The target was a Roadblock/LAMTOR2 domain-containing protein from Opitutaceae: MQPDGSVAGEVLGAVIEMPSGGGYDTLAAYADGTARYLNFSGKAIFWDQPDEKIKALCKSLIDSTIPASGAARPRTTLSLPKGDAQVTLLTRSGNYVIVNPPQSVVEAGAALMIEMMNGVKQGKNAPAPKKED

The starting design was a 70-residue minibinder: MRIYDFPIKDEELFEIIREHILKEMRDRPPRESLEELLELIREYLDRNPSALSASDGEFVKIALRKRRRR

Here is the predicted structure of the unmutated complex.
Amino acid sequence: MQPDGSVAGEVLGAVIEMPSGGGYDTLAAYADGTARYLNFSGKAIFWDQPDEKIKALCKSLIDSTIPASGAARPRTTLSLPKGDAQVTLLTRSGNYVIVNPPQSVVEAGAALMIEMMNGVKQGKNAPAPKKED
Amino acid sequence: MRIYDFPIKDEELFEIIREHILKEMRDRPPRESLEELLELIREYLDRNPSALSASDGEFVKIALRKRRRR
Repeated sequence: MQPDGSVAGEVLGAVIEMPSGGGYDTLAAYADGTARYLNFSGKAIFWDQPDEKIKALCKSLIDSTIPASGAARPRTTLSLPKGDAQVTLLTRSGNYVIVNPPQSVVEAGAALMIEMMNGVKQGKNAPAPKKED
Repeated sequence: MRIYDFPIKDEELFEIIREHILKEMRDRPPRESLEELLELIREYLDRNPSALSASDGEFVKIALRKRRRR
């Protein structure tokens, strides 16, 4: 068996599912520079506005999964993980999962999440008057 | 601005959104997938009026008001 089961195609997105406060947080980064954050405690952010920082952070997260992609296995269920963090690699040929991803993946995800939350806070702290002018 | 920030307290709606996120790369770009996600949320809320009254976030208002296509 020469193929090692690694992801052979382009990774188009990465979805981190992290244990958090009795549930899971879900963070998705896509190659087109869009992102989703879903906090199991009831917060969701959908980011589709072009932004150079967000785009760079999405690429960084996706790139961070590539060294570990050889350990990825086909994801066969959409059920929440049970107890472990995991990252799902989204490809044209299917979804592949790495259980307990390296810290570099977690750190890239955290950086993206923080920047998304900063953008939301700026929207709440600098309301529409500037955008309406 | 296309940054949606909202509370979600209905667990079935949460799962609909999460599962959509995991499927977003299947047949279409993620940017186009947002419109489909908003439609799925609208359809769910139409069928589950109590979920709407249990959801008190700005997302519900935006999803019901803003239409990009007909």

The site centred on the target's sheet. The binder's first strand and the following loop paired, backbone to backbone, with target Gly42, Ala44, Phe46 and Asp48. Its first helix lay across target Val15, Leu38 and Leu78, and its second covered target Tyr30 and Phe46. All the structures came from modelling, and every effect on binding was predicted from them rather than measured. Each round started from the best design so far, the baseline, which changed only when a variant outperformed it.

Round 1 tried F6W/I17M, and predicted binding was essentially unchanged. Binder Trp6 kept the backbone hydrogen bond to target Ala44 and still touched Phe46, while Met17 met target Leu38 and Phe46 as isoleucine had. Both positions seemed to tolerate another hydrophobic side chain.

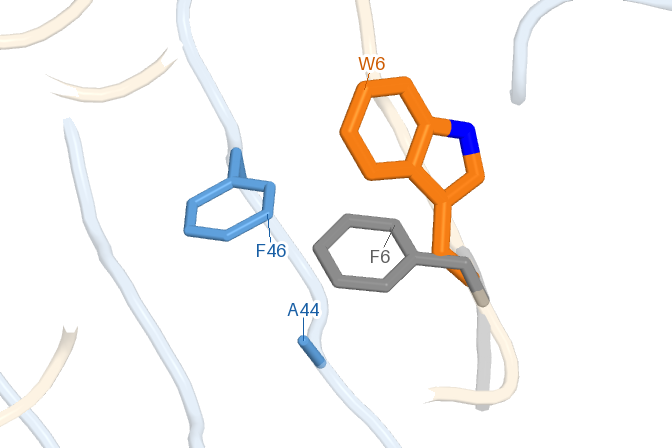
F6W beside target Ala44 and Phe46, with the old side chain gray, the new one orange and target residues blue. These views use one predicted model apiece and draw its polar contacts as dashes; some don't hold up in repeat predictions, and the text doesn't count them.

In round 2, R31P weakened the modelled interaction. Binder Arg31, in the second helix, had hydrogen-bonded to the backbone of target Asp48. Proline cannot donate that bond, but the variant could not be placed reliably, so the cause remained uncertain.

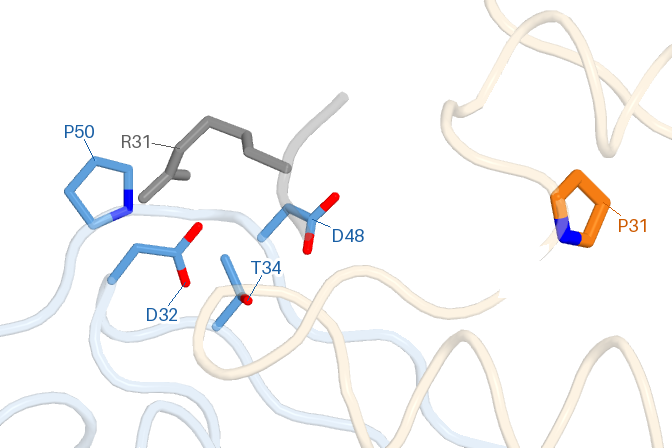
R31P, superimposed on the earlier design's pose, near target Asp32, Thr34, Asp48 and Pro50.

Round 3 made P30V, which improved predicted binding and became the baseline. Like proline, binder Val30 rested against target Tyr30 and Asp32. Its backbone bond to target Arg36 disappeared, but binder Ser33 and Leu37 now engaged that arginine, perhaps because the second helix settled differently.

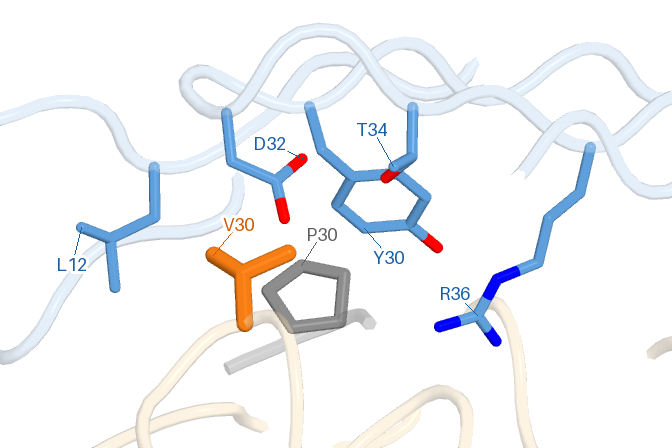
P30V with target Tyr30, Asp32 and Arg36.

With M1Q/M25L in round 4, the modelled interaction got stronger, and both substitutions were kept. Binder Gln1 added target Gln49 to an existing contact with Pro50. In the loop after the first helix, Leu25 reached target Tyr30 as well as Leu12 and Leu90. Leucine plausibly suited that hydrophobic patch, though neither substitution was tested alone.

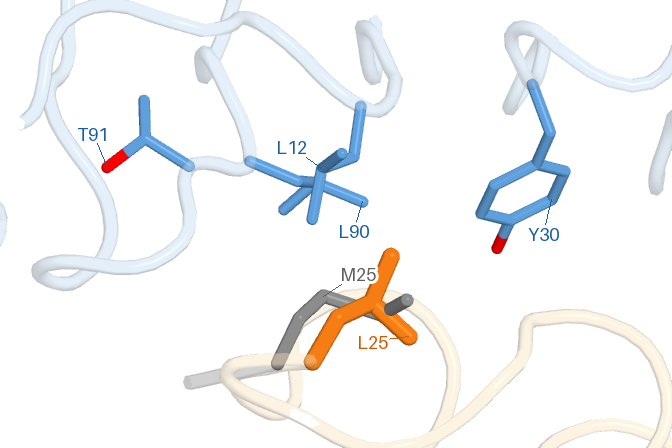
M25L among target Leu12, Tyr30, Leu90 and Thr91.

Round 5 introduced D5P, and predicted binding was reduced. Binder Pro5 still touched target Val120 but gave up aspartate's salt bridge to Lys43, and binder Arg2 lost its backbone bond to target Asp48. Proline probably distorted the strand besides removing the charge.

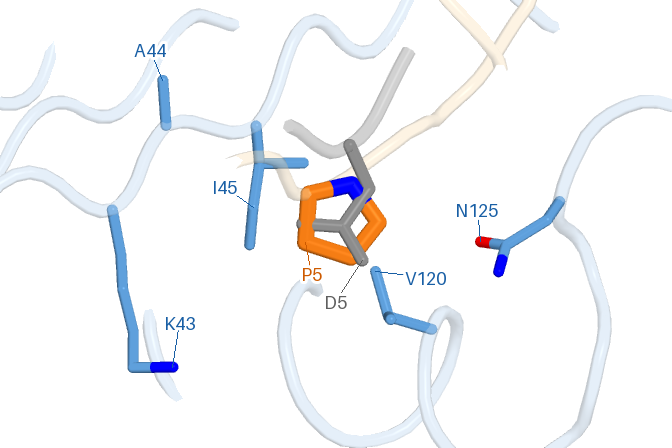
D5P near target Lys43, Val120 and Asn125.

K66E, in round 6, strengthened the modelled interaction and was carried forward. Neither residue at this third-helix position made lasting contact with the target. However, binder Arg67 gained a salt bridge to target Asp48, and binder His20 a hydrogen bond to target Arg36, suggesting an indirect effect.

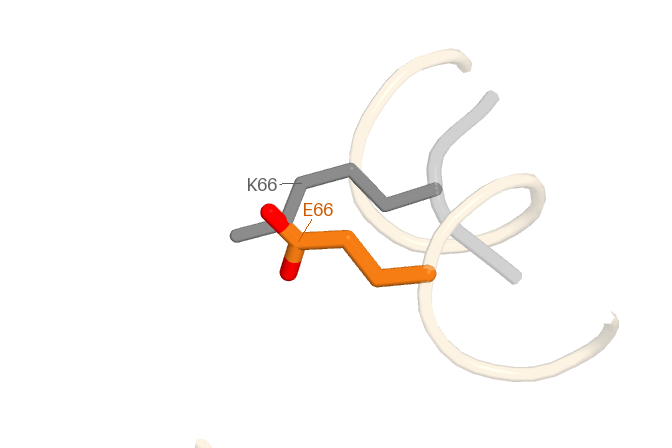
K66E, with the old binder superimposed on the new pose and no target residue near enough to draw.

Round 7 combined E19D/E24S/R67P, and predicted binding was greatly reduced. Binder Asp19 still met target Leu78, but Ser24 only grazed target Gly94 and Asn95, where glutamate had packed. Binder Pro67 forfeited the salt bridge to target Asp48 and may have disturbed its helix, although the three effects could not be separated.

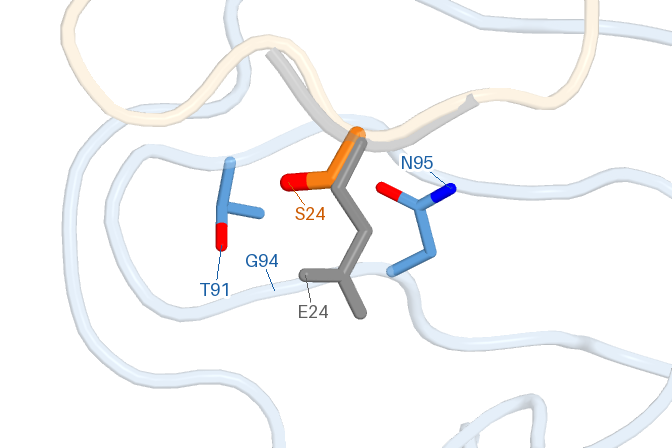
E24S beside target Thr91, Gly94 and Asn95.

Round 8 brought I8V/E24G, which improved predicted binding and joined the baseline. Binder Val8 kept its backbone bond to target Gly42 but no longer reached Ala44. Gly24 made little contact itself, yet neighbouring Lys23 gained packing against target Leu78 and a backbone bond to Asn95. Glycine may have let the loop rearrange, but the credit belonged to the pair.

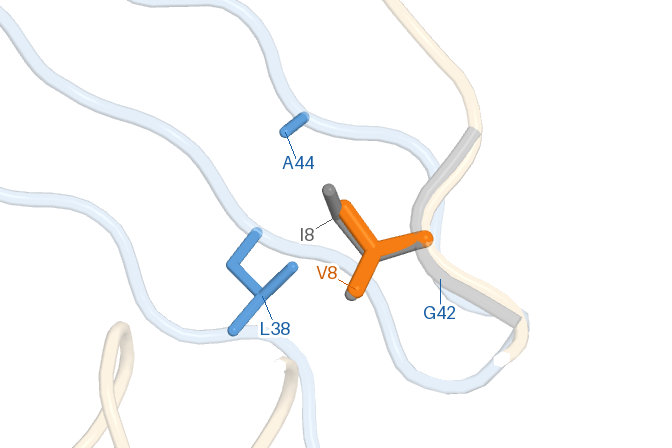
I8V near target Leu38, Gly42 and Ala44.

After P7K/I16L in round 9, the modelled interaction was weaker. In the binder's strand, Lys7 lay against target Ser41 and Gly42, where proline had only brushed Gly42. Position 16 stayed outside the interface. Binder Gln1 and Ile3 lost contact with target Pro50 and Gln49, respectively, possibly offsetting the new packing.

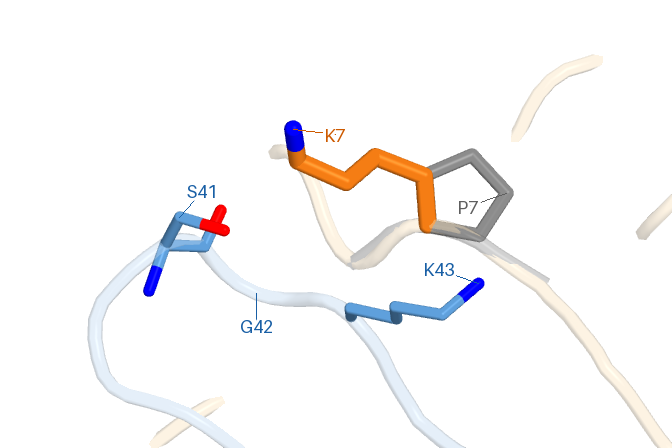
P7K beside target Ser41, Gly42 and Lys43.

Round 10 tested V8N/K23S, and the modelled interaction became much weaker. Binder Asn8 lost both the packing and the backbone bond at target Gly42. Ser23 kept its bond to target Asn95 but left Leu78. Binder Arg2 also lost its pairing with target Asp48, so the strand appeared to loosen at both ends.

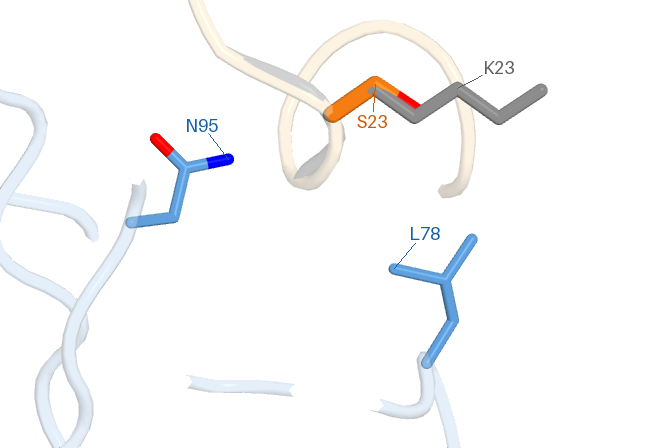
K23S with target Leu78 and Asn95.

Q1M/E19R/V30P left predicted binding about the same in round 11. Binder Met1 touched target Pro127 instead of Pro50, Arg19 stayed on target Leu78, and Pro30 restored a backbone bond to target Arg36. Valine's earlier advantage may have depended on context or been masked by the accompanying substitutions.

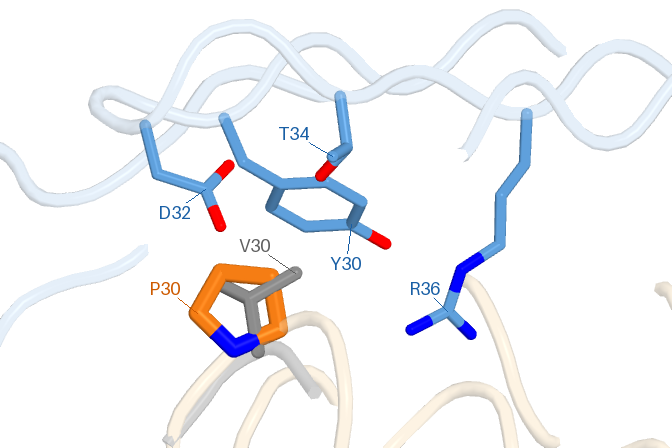
V30P near target Tyr30, Asp32, Thr34 and Arg36.

In round 12, P7K alone reduced predicted binding. Binder Lys7 again sat closer against target Gly42 than proline had, while Gln1 and Ile3 again let go of target Pro50 and Gln49. On this baseline, the substitution was costly even without I16L.

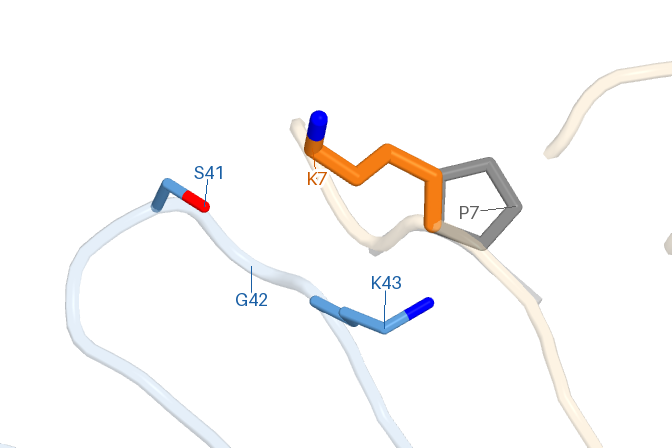
P7K with target Ser41, Gly42 and Lys43.

Round 13 tried Q1H/F6L, and the modelled interaction held steady. Binder His1 left target Pro50 and merely skimmed Asn125. Leu6 lost phenylalanine's packing against target Ala44 and Phe46 but preserved the backbone bond, suggesting that the aromatic ring was dispensable here.

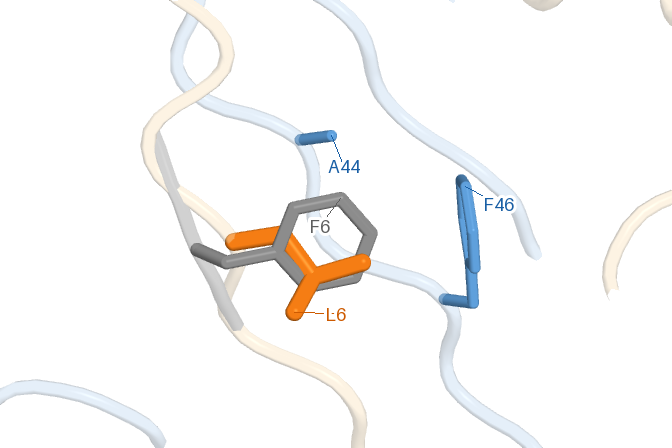
F6L beside target Ala44 and Phe46.

With E19R/L22A/L45V in round 14, predicted binding improved, giving a new baseline. Binder Arg19 retained target Leu78, Ala22 gave up leucine's packing against target Val15, Glu17 and Arg75, and position 45 remained off the interface. Meanwhile, binder Phe14 gained target Asn39 and Phe40, and Ile21 gained target Thr26. The smaller alanine might have let the first helix reseat, though its contribution was not isolated.

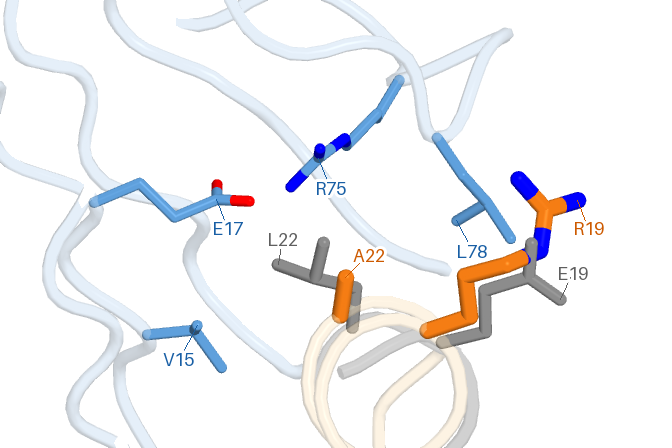
L22A and E19R with target Val15, Glu17, Arg75 and Leu78.

Round 15 paired P7K/R31H, with predicted binding roughly unchanged. Binder Lys7 made fuller contact with target Gly42, and position 31 had no stable partner before or after. This time, the contacts at the binder's amino terminus survived, which may explain why lysine was tolerated.

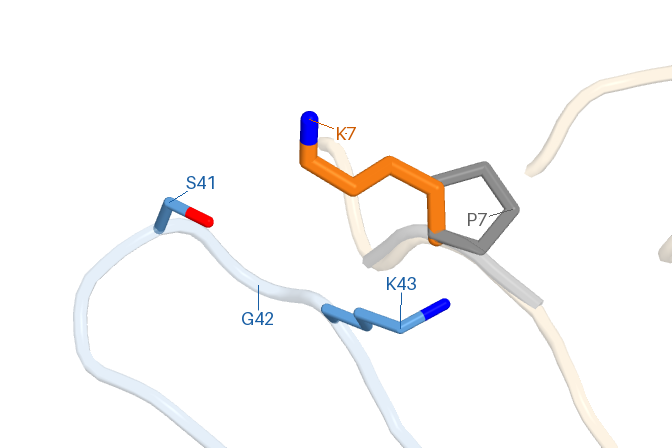
P7K near target Ser41, Gly42 and Lys43.

K23G/P29T, in round 16, made no clear difference to the modelled interaction. Binder Gly23 lost lysine's packing against target Leu78 but held the backbone bond to Asn95, while loop position 29 stayed clear of the target. The lysine side chain thus looked optional, making V8N the likelier source of trouble in round 10.

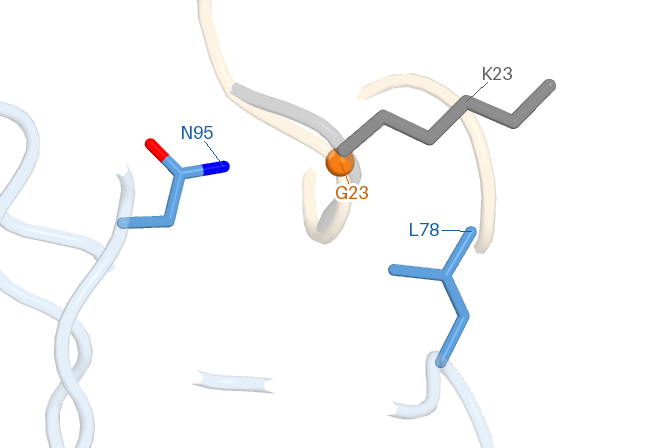
K23G beside target Leu78 and Asn95.

Round 17 tested P7K/I62N, and predicted binding stayed level. Binder Lys7 once more leaned on target Gly42, and neither residue at position 62, in the third helix, engaged the target. Binder Leu34 lost its contact with target Arg36 at no evident net cost.

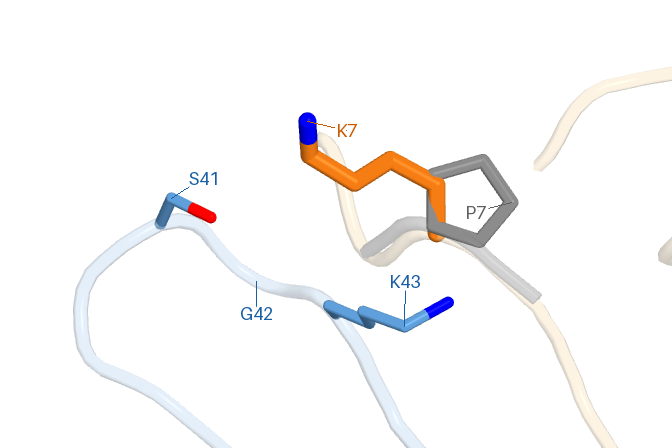
P7K alongside target Ser41, Gly42 and Lys43.

The best design overall came from round 14: QRIYDFPVKDEELFEIIRRHIAKGLRDRPVRESLEELLELIREYVDRNPSALSASDGEFVKIALRERRRR

It carried M1Q/I8V/E19R/L22A/E24G/M25L/P30V/L45V/K66E. Its predicted binding was greatly improved over the start, and its interface was modelled with confidence.

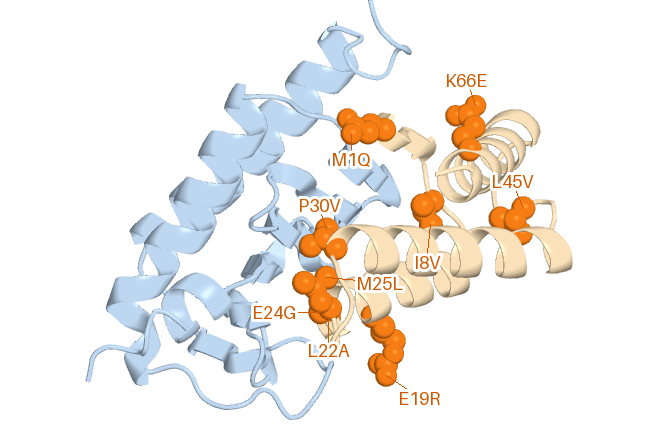
The final complex, with the target pale blue, the binder pale orange and side chains that differ from the start as orange spheres.

So what did this target want? The predictions favored a paired strand, with binder positions 2, 4, 6 and 8 bonding through their backbones to target Asp48, Phe46, Ala44 and Gly42. They also favored hydrophobic cover over the sheet: binder Phe14 and Ile17 on target Leu38, binder Tyr4, Leu34, Leu37, Leu38 and Ile41 around target Phe46, and binder Leu25 and Val30 on target Tyr30. Complementary charges completed the interface, with binder Asp5, Arg18 and Arg67 meeting target Lys43, Glu17 and Asp48, respectively.

Small residues at binder positions 22 and 24 were favored in particular combinations, while positions 6 and 23 tolerated other side chains when the surrounding backbone bonds held. The predictions argued against proline at 5 and 31 and, less certainly, against proline at 67 and asparagine at 8. Lysine at 7 was harmful or neutral depending on its background, and never part of a predicted gain.